# Side-chain changes in a minibinder for a phage integrase SAM-like domain-containing protein

The target is a phage integrase SAM-like domain-containing protein from Bacteroidota.

Target sequence, possibly one domain of the protein: MGKVKLRKKPISKGRMTLYLDIYPPVPNLNKKKFIRFHYLRLYIYQSPKLKVEKTHNRETLNLAKNICAKRQLEIQNRSV

Starting minibinder: SDKEKEKLFDKIFDEMMDEVFKEIERIEESIEKSGIKISDEDFQEIVDDLMQEAMDEAYEELMKMMKELS

Structure prediction before any mutation:
Amino acid sequence: MGKVKLRKKPISKGRMTLYLDIYPPVPNLNKKKFIRFHYLRLYIYQSPKLKVEKTHNRETLNLAKNICAKRQLEIQNRSV
Amino acid sequence: SDKEKEKLFDKIFDEMMDEVFKEIERIEESIEKSGIKISDEDFQEIVDDLMQEAMDEAYEELMKMMKELS
Repeated sequence: MGKVKLRKKPISKGRMTLYLDIYPPVPNLNKKKFIRFHYLRLYIYQSPKLKVEKTHNRETLNLAKNICAKRQLEIQNRSV
Repeated sequence: SDKEKEKLFDKIFDEMMDEVFKEIERIEESIEKSGIKISDEDFQEIVDDLMQEAMDEAYEELMKMMKELS
């Protein structure tokens, strides 16, 4: 059964970037690629100190988790 | 075993992802400084190509390490 995990990677300026780890890899619409890792272009603060930063992290992580869950469901619908 | 191969691949690839995201940041900074506008689709294609290259390199490194151990 396919699995989708939300992953985080530290990057510059005290931020972390978010991406999906999709295993086994899925076919891309470009047809000659399989995609295992999908970059979300979403960022969070690594050490949020201000309320606005904490709110941003919570909202961004919620969005990323929803995207991850949606992708998980799409994979399960294709190969159950 | 296949499970051990997958864990080794993940370790190699995770290290290569550090370089991928450094390159992504450099590209984003270059675009910002130049003022060049690039569509989200074109940017995602650049990123997909970088990640595919990193996956290919991680697989080659895995095969090289397995050959040297045998």

The structures and outcomes described here are a model's predictions, plausible but untested by experiment.

## E6T

In the starting design, our first reference, E6 of helix 1 rests against the target's Y23. What happens if it becomes a shorter, uncharged threonine?

Predicted affinity stays about the same, and the reference stands. T6 has no lasting contact with the target, while the binder's D18 now leans on the target's K9. The contact with Y23 seems to contribute little.

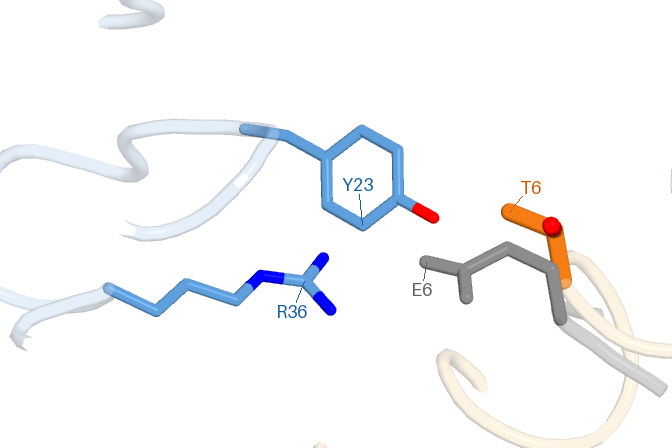
E6T is shown with the old side chain in gray, the new one in orange and the target's Y23 and R36 in blue. The close-ups each come from a single predicted structure, whose polar contacts are dashed; only those that persist from model to model count as bonds in the text.

## E6H

The binder's E6 lies against an aromatic ring, the target's Y23. How does histidine, with a ring of its own, fare there?

The variant comes out level in the prediction, so E6 stays. H6 both touches Y23 and forms a hydrogen bond to it. Since neither removing nor adding contact matters much, this position is probably peripheral to binding.

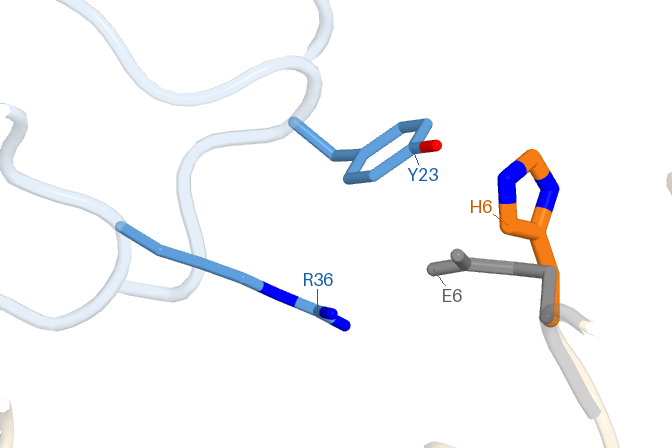
E6H is shown with the target's Y23 and R36.

## F9T

The binder's F9, in helix 1, only grazes the target's R36. What follows from trading its large ring for a small, polar threonine?

Predicted affinity rises, and F9T joins the reference. T9 has no steady partner on the target. Elsewhere, the binder's M16 and M17 gain contact with the target's F37, and the binder's D10 loses its salt bridge to R36. The benefit may be indirect, with removal of the ring letting helix 1 settle against F37.

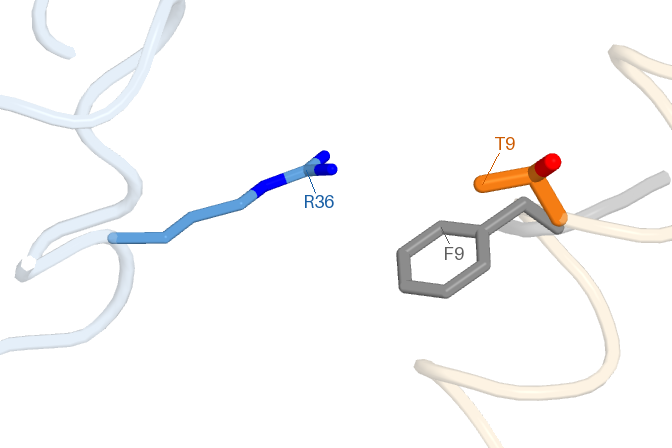
F9T is shown with the target's R36.

## M51L

In helix 2 of the new reference, M51 sits against the target's F37. Does it matter whether this hydrophobic residue is methionine or leucine?

It does: the leucine variant is expected to be a stronger binder, and M51L is carried forward. L51 lies against the same F37, so the contacts alone do not explain the gain. Leucine is branched and less flexible, and may give up less freedom on settling into place.

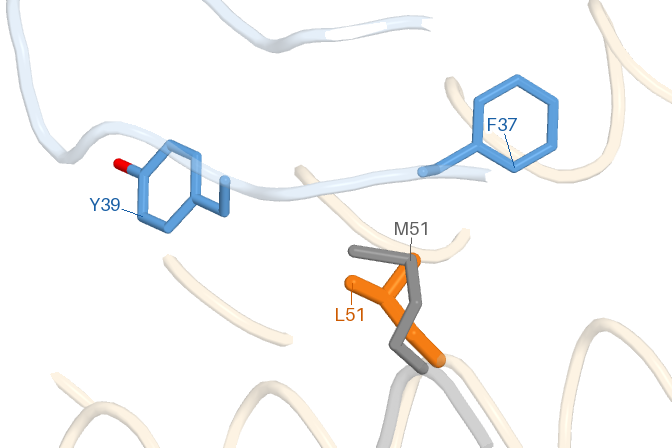
M51L is shown with the target's F37 and Y39.

## M17L

The binder's M17, in helix 1, touches the target's Y19 and F37. What does the same swap to leucine do here?

Predicted affinity is much higher, and the reference becomes F9T/M17L/M51L. L17 keeps both aromatic partners and also reaches the target's K9, against which the binder's D18 no longer packs. In helix 2, Q44 gains contact with the target's H38 and a hydrogen bond to the backbone of the target's Y39. Leucine probably fits well between the rings and the hydrocarbon stem of the lysine, helping to seat both helices.

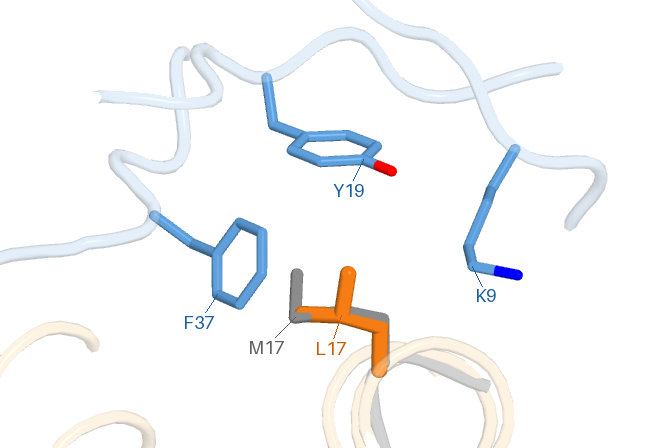
M17L is shown with the target's K9, Y19 and F37.

## L51A

In this reference, the binder's L51 only brushes the target's F37 and Y39. What happens if it is trimmed to alanine?

The variant comes out far behind in the prediction, and L51 stays. The model finds no reliable bound arrangement, so there are no new contacts to read. Leucine may fill space where the two helices meet the target, a supporting role that methionine could partly play and alanine could not.

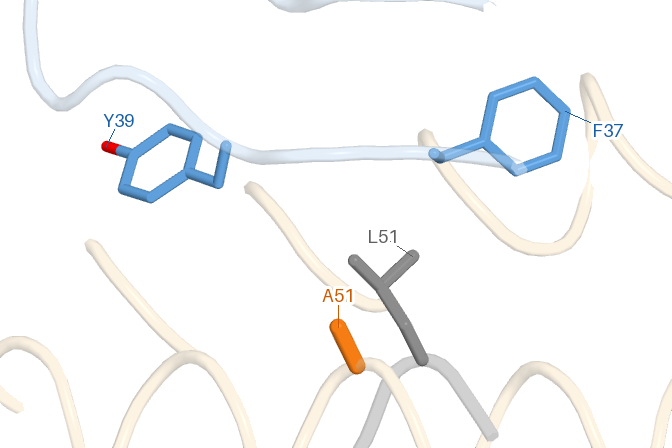
L51A is shown with the target's F37 and Y39.

## E45A

The binder's E45, in helix 2, makes glancing contact with the target's K31. What does alanine do in its place?

Predicted affinity is essentially unchanged, and so the reference keeps E45. A45 has no persistent target contact, and the binder's Q44 comes off the target's H38. Opposite charges that meet only loosely in water often contribute little, which may be the case here.

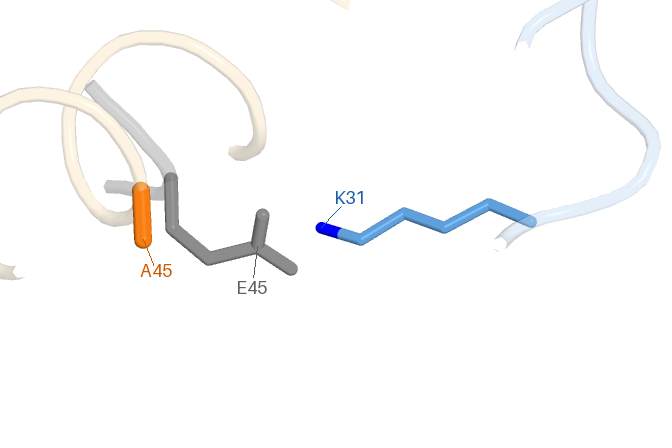
E45A is shown with the target's K31.

## Q52E

The binder's Q52, in helix 2, lies along the target's K33. What comes of giving it a negative charge while keeping nearly the same shape?

The predicted effect is neutral, and Q52 remains. E52 keeps the contact and adds a salt bridge to K33. The attraction may be offset by the cost of drawing charged groups partly out of water.

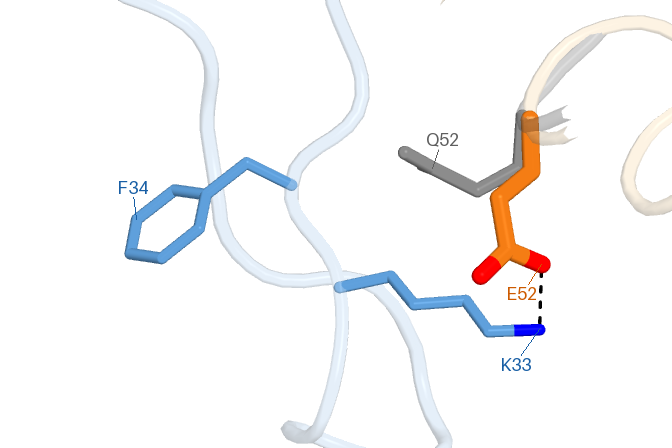
Q52E is shown with the target's K33 and F34.

## V47A

The binder's V47, in helix 2, presses on the target's Y39. How does the smaller alanine compare?

Predicted affinity falls, so V47 is kept. A47 still touches Y39. The binder's D18 and L51 gain packing on the target's K9 and F37 respectively, while its Q44 loses contact with the target's H38. Valine probably covers the tyrosine ring more fully: keeping a partner is not the same as keeping a snug fit.

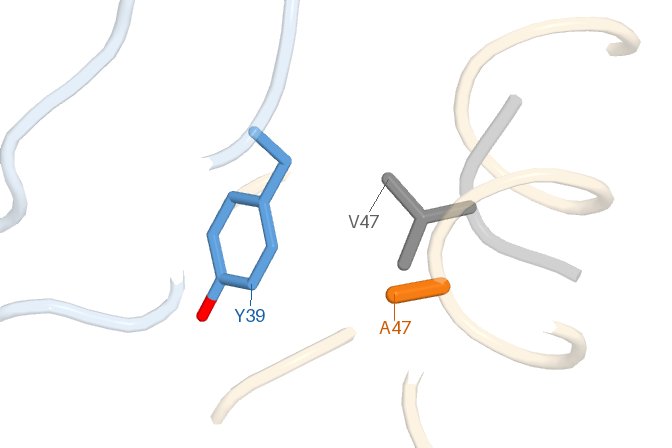
V47A is shown with the target's Y39.

## E28K

The binder's E28, in helix 1, forms a salt bridge with the target's R41 and a hydrogen bond with its Y43. What is the effect of reversing the charge with lysine?

This variant is expected to be a much weaker binder and is set aside. K28 holds neither partner, and the binder's Q44 shifts its packing from the target's H38 to R41. Lysine cannot accept a hydrogen bond as glutamate does, and its positive charge probably repels the arginine.

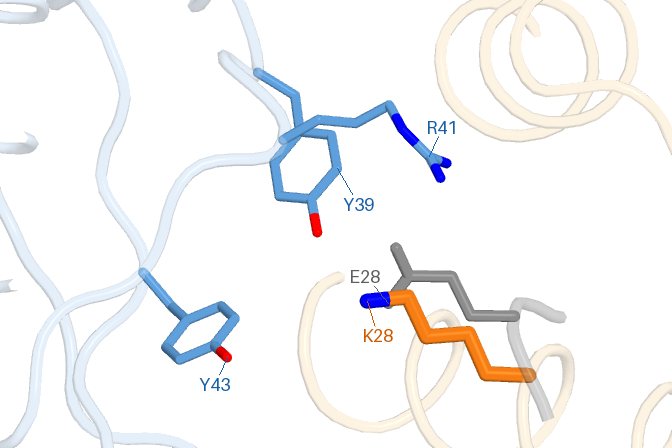
E28K is shown with the target's Y39, R41 and Y43.

## D10E

The binder's D10, in helix 1, has no stable contact with the target in the reference. Does lengthening it to glutamate make a difference?

Hardly any appears in the prediction, and D10 stays. E10 finds no steady partner either, so the extra reach does not restore the starting design's salt bridge to the target's R36. Both acids probably face mostly water.

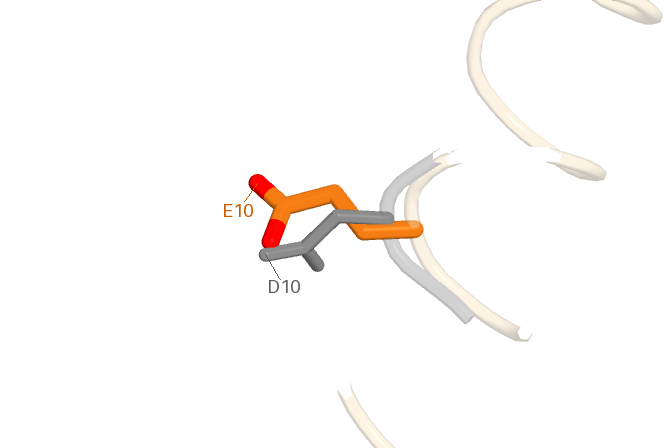
D10E is shown with no target residue near enough to draw.

## E25D

The binder's E25, in helix 1, touches the target's I11 and S12, hydrogen bonds to the backbone and side chain of S12, and forms a salt bridge with the target's R15. What happens when it is shortened to aspartate?

Predicted affinity holds roughly steady, and the reference keeps E25. D25 retains the hydrogen bonds, the salt bridge and the I11 contact. It loses the packing on S12, and the binder's Q44 leaves the target's H38. The carboxylate seems to matter more here than the length of its stem.

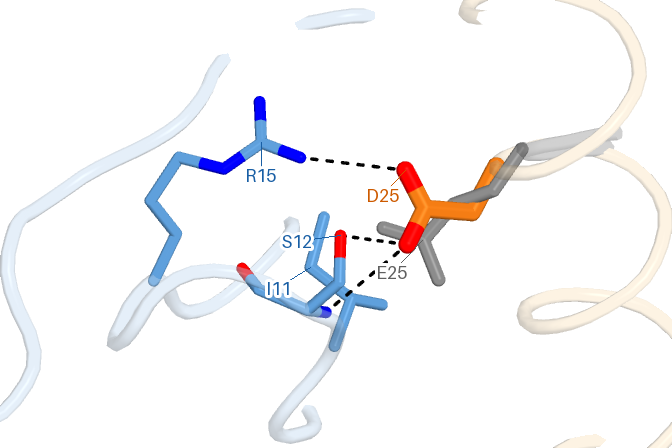
E25D is shown with the target's I11, S12 and R15.

## F21L

The binder's F21, in helix 1, sits among the target's K9, T17, Y19 and Y39. How does leucine do in place of this ring?

The predicted effect is strongly negative, and F21 is retained. The model cannot place the variant on the target with confidence. Leucine is hydrophobic too, but it probably lacks the size and flat face needed to span this tyrosine-rich patch of the target's strands.

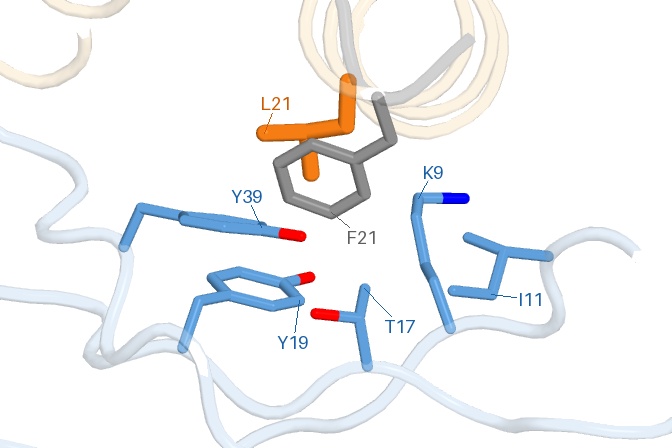
F21L is shown with the variant laid onto the reference's pose, beside the target's K9, I11, T17, Y19 and Y39.

## Y59N

The binder's Y59, in helix 2, just skims the target's P25. What if it becomes the smaller, polar asparagine?

Predicted affinity is far lower, so Y59 stays. The binder takes a different position, in which N59 touches the target's I35 and hydrogen bonds to the backbone of the target's R36 and F37. Losing the light P25 contact hardly explains so large a drop. The tyrosine may instead help maintain the binder's shape or orientation.

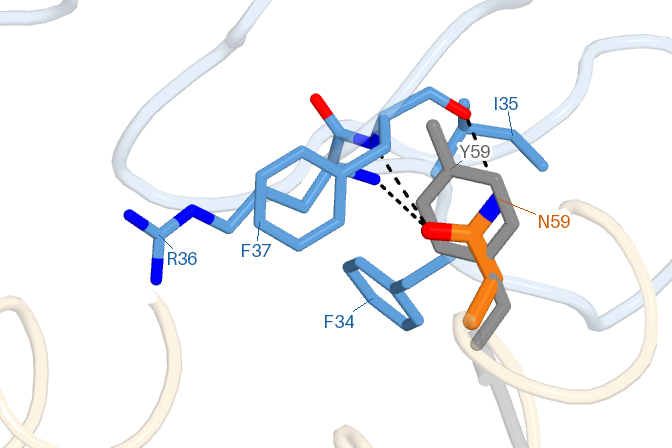
Y59N is shown with the old binder laid onto the new pose, beside the target's F34, I35, R36 and F37.

## Q44F

The binder's Q44, in helix 2, rests on the target's H38 and hydrogen bonds to the backbone of its Y39. What does a phenylalanine ring bring here?

The variant comes out behind in the prediction, and Q44 is kept. F44 lies against the target's Y39, L40 and R41, but its side chain cannot make the hydrogen bond. The new packing apparently fails to make up for a well-placed amide, and may cover a backbone group left without a partner.

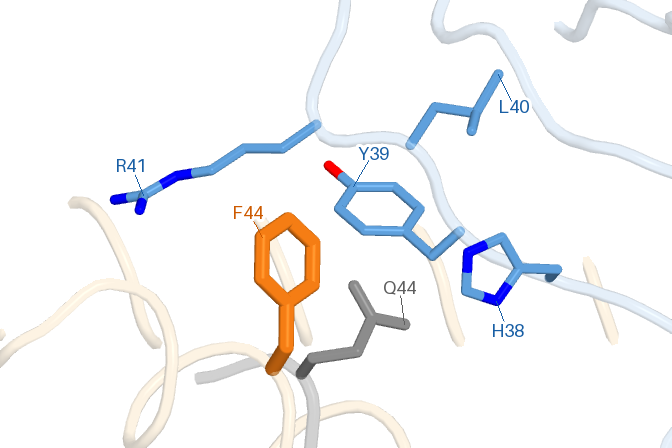
Q44F is shown with the target's H38, Y39, L40 and R41.

## D40E

The binder's D40, in helix 2, forms a salt bridge with the target's R41. What happens with the same charge on a longer side chain?

The two designs are about even in the prediction, and D40 remains. E40 has no steady target contact, so this salt bridge appears dispensable, perhaps because R41 also has the binder's E28 as a partner.

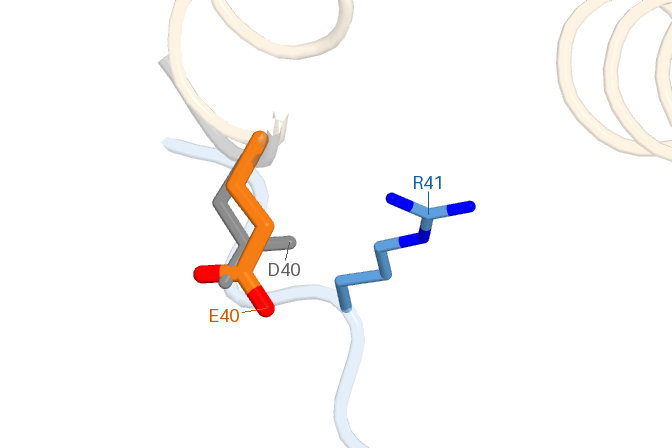
D40E is shown with the target's R41.

## E28S

The binder's E28 pairs with the target's R41 and hydrogen bonds to its Y43. How does a small, neutral serine fare at this position?

Predicted affinity is lower, though the drop is smaller than with lysine, and E28 stays. S28 makes no lasting target contact, and the binder's F13 loses its packing on the target's R36. Together, the two variants suggest that glutamate's own interactions are valuable and that a positive charge adds a further penalty.

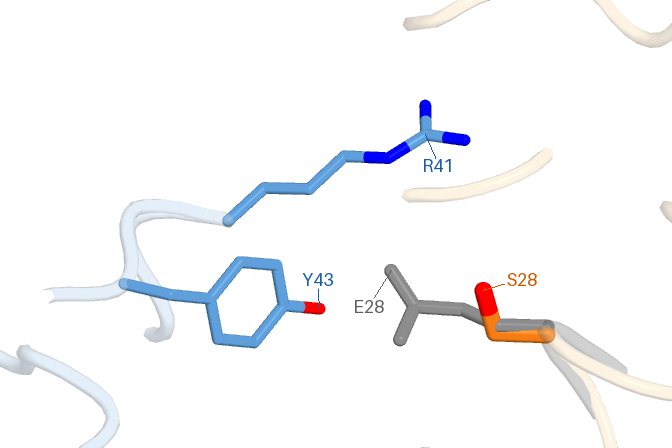
E28S is shown with the target's R41 and Y43.

## The resulting design

The best design overall is F9T/M17L/M51L. Its predicted affinity is much higher than that of the starting design, and its interface is modelled with confidence.

Final sequence: SDKEKEKLTDKIFDEMLDEVFKEIERIEESIEKSGIKISDEDFQEIVDDLLQEAMDEAYEELMKMMKELS

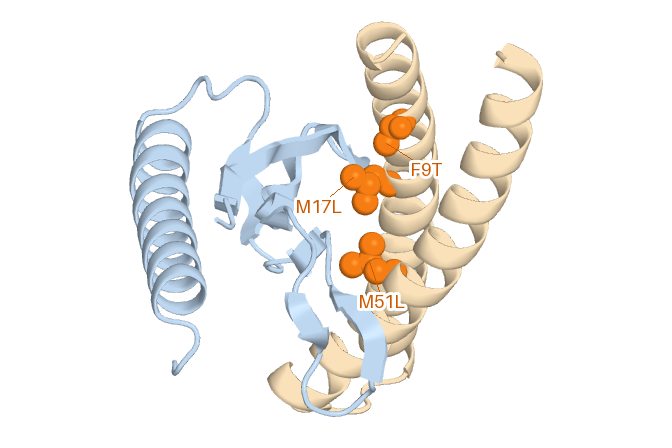
The whole final complex is shown with the target in pale blue, the binder in pale orange and the side chains changed by F9T/M17L/M51L as orange spheres.

## What does this target want from a binder?

The predictions favor closely fitting hydrophobic side chains over the target's Y19, F37 and Y39. On the binder, that means an aromatic ring at position 21, leucine in preference to methionine at 17 and 51, and valine over alanine at 47. The binder's F13, M16, I24 and M55 also cover this surface, though no variant tests them. At binder position 9, threonine is favored over phenylalanine, probably through its effect on nearby packing.

Around this patch, the predictions favor particular polar groups on the binder: glutamate at 28 for the target's R41 and Y43, and glutamine at 44 for the backbone of the target's Y39. Either acid serves at 25, facing the target's S12 and R15. The changes tried at binder positions 6, 10, 40, 45 and 52 make little predicted difference, even when a salt bridge comes or goes.

The predictions argue against shrinking the binder's F21, V47 or L51, removing or reversing the charge of its E28, or trading the amide of its Q44 for a hydrophobic ring. They also favor keeping the binder's Y59, which, like L51, touches the target only lightly yet is costly to replace with a small side chain.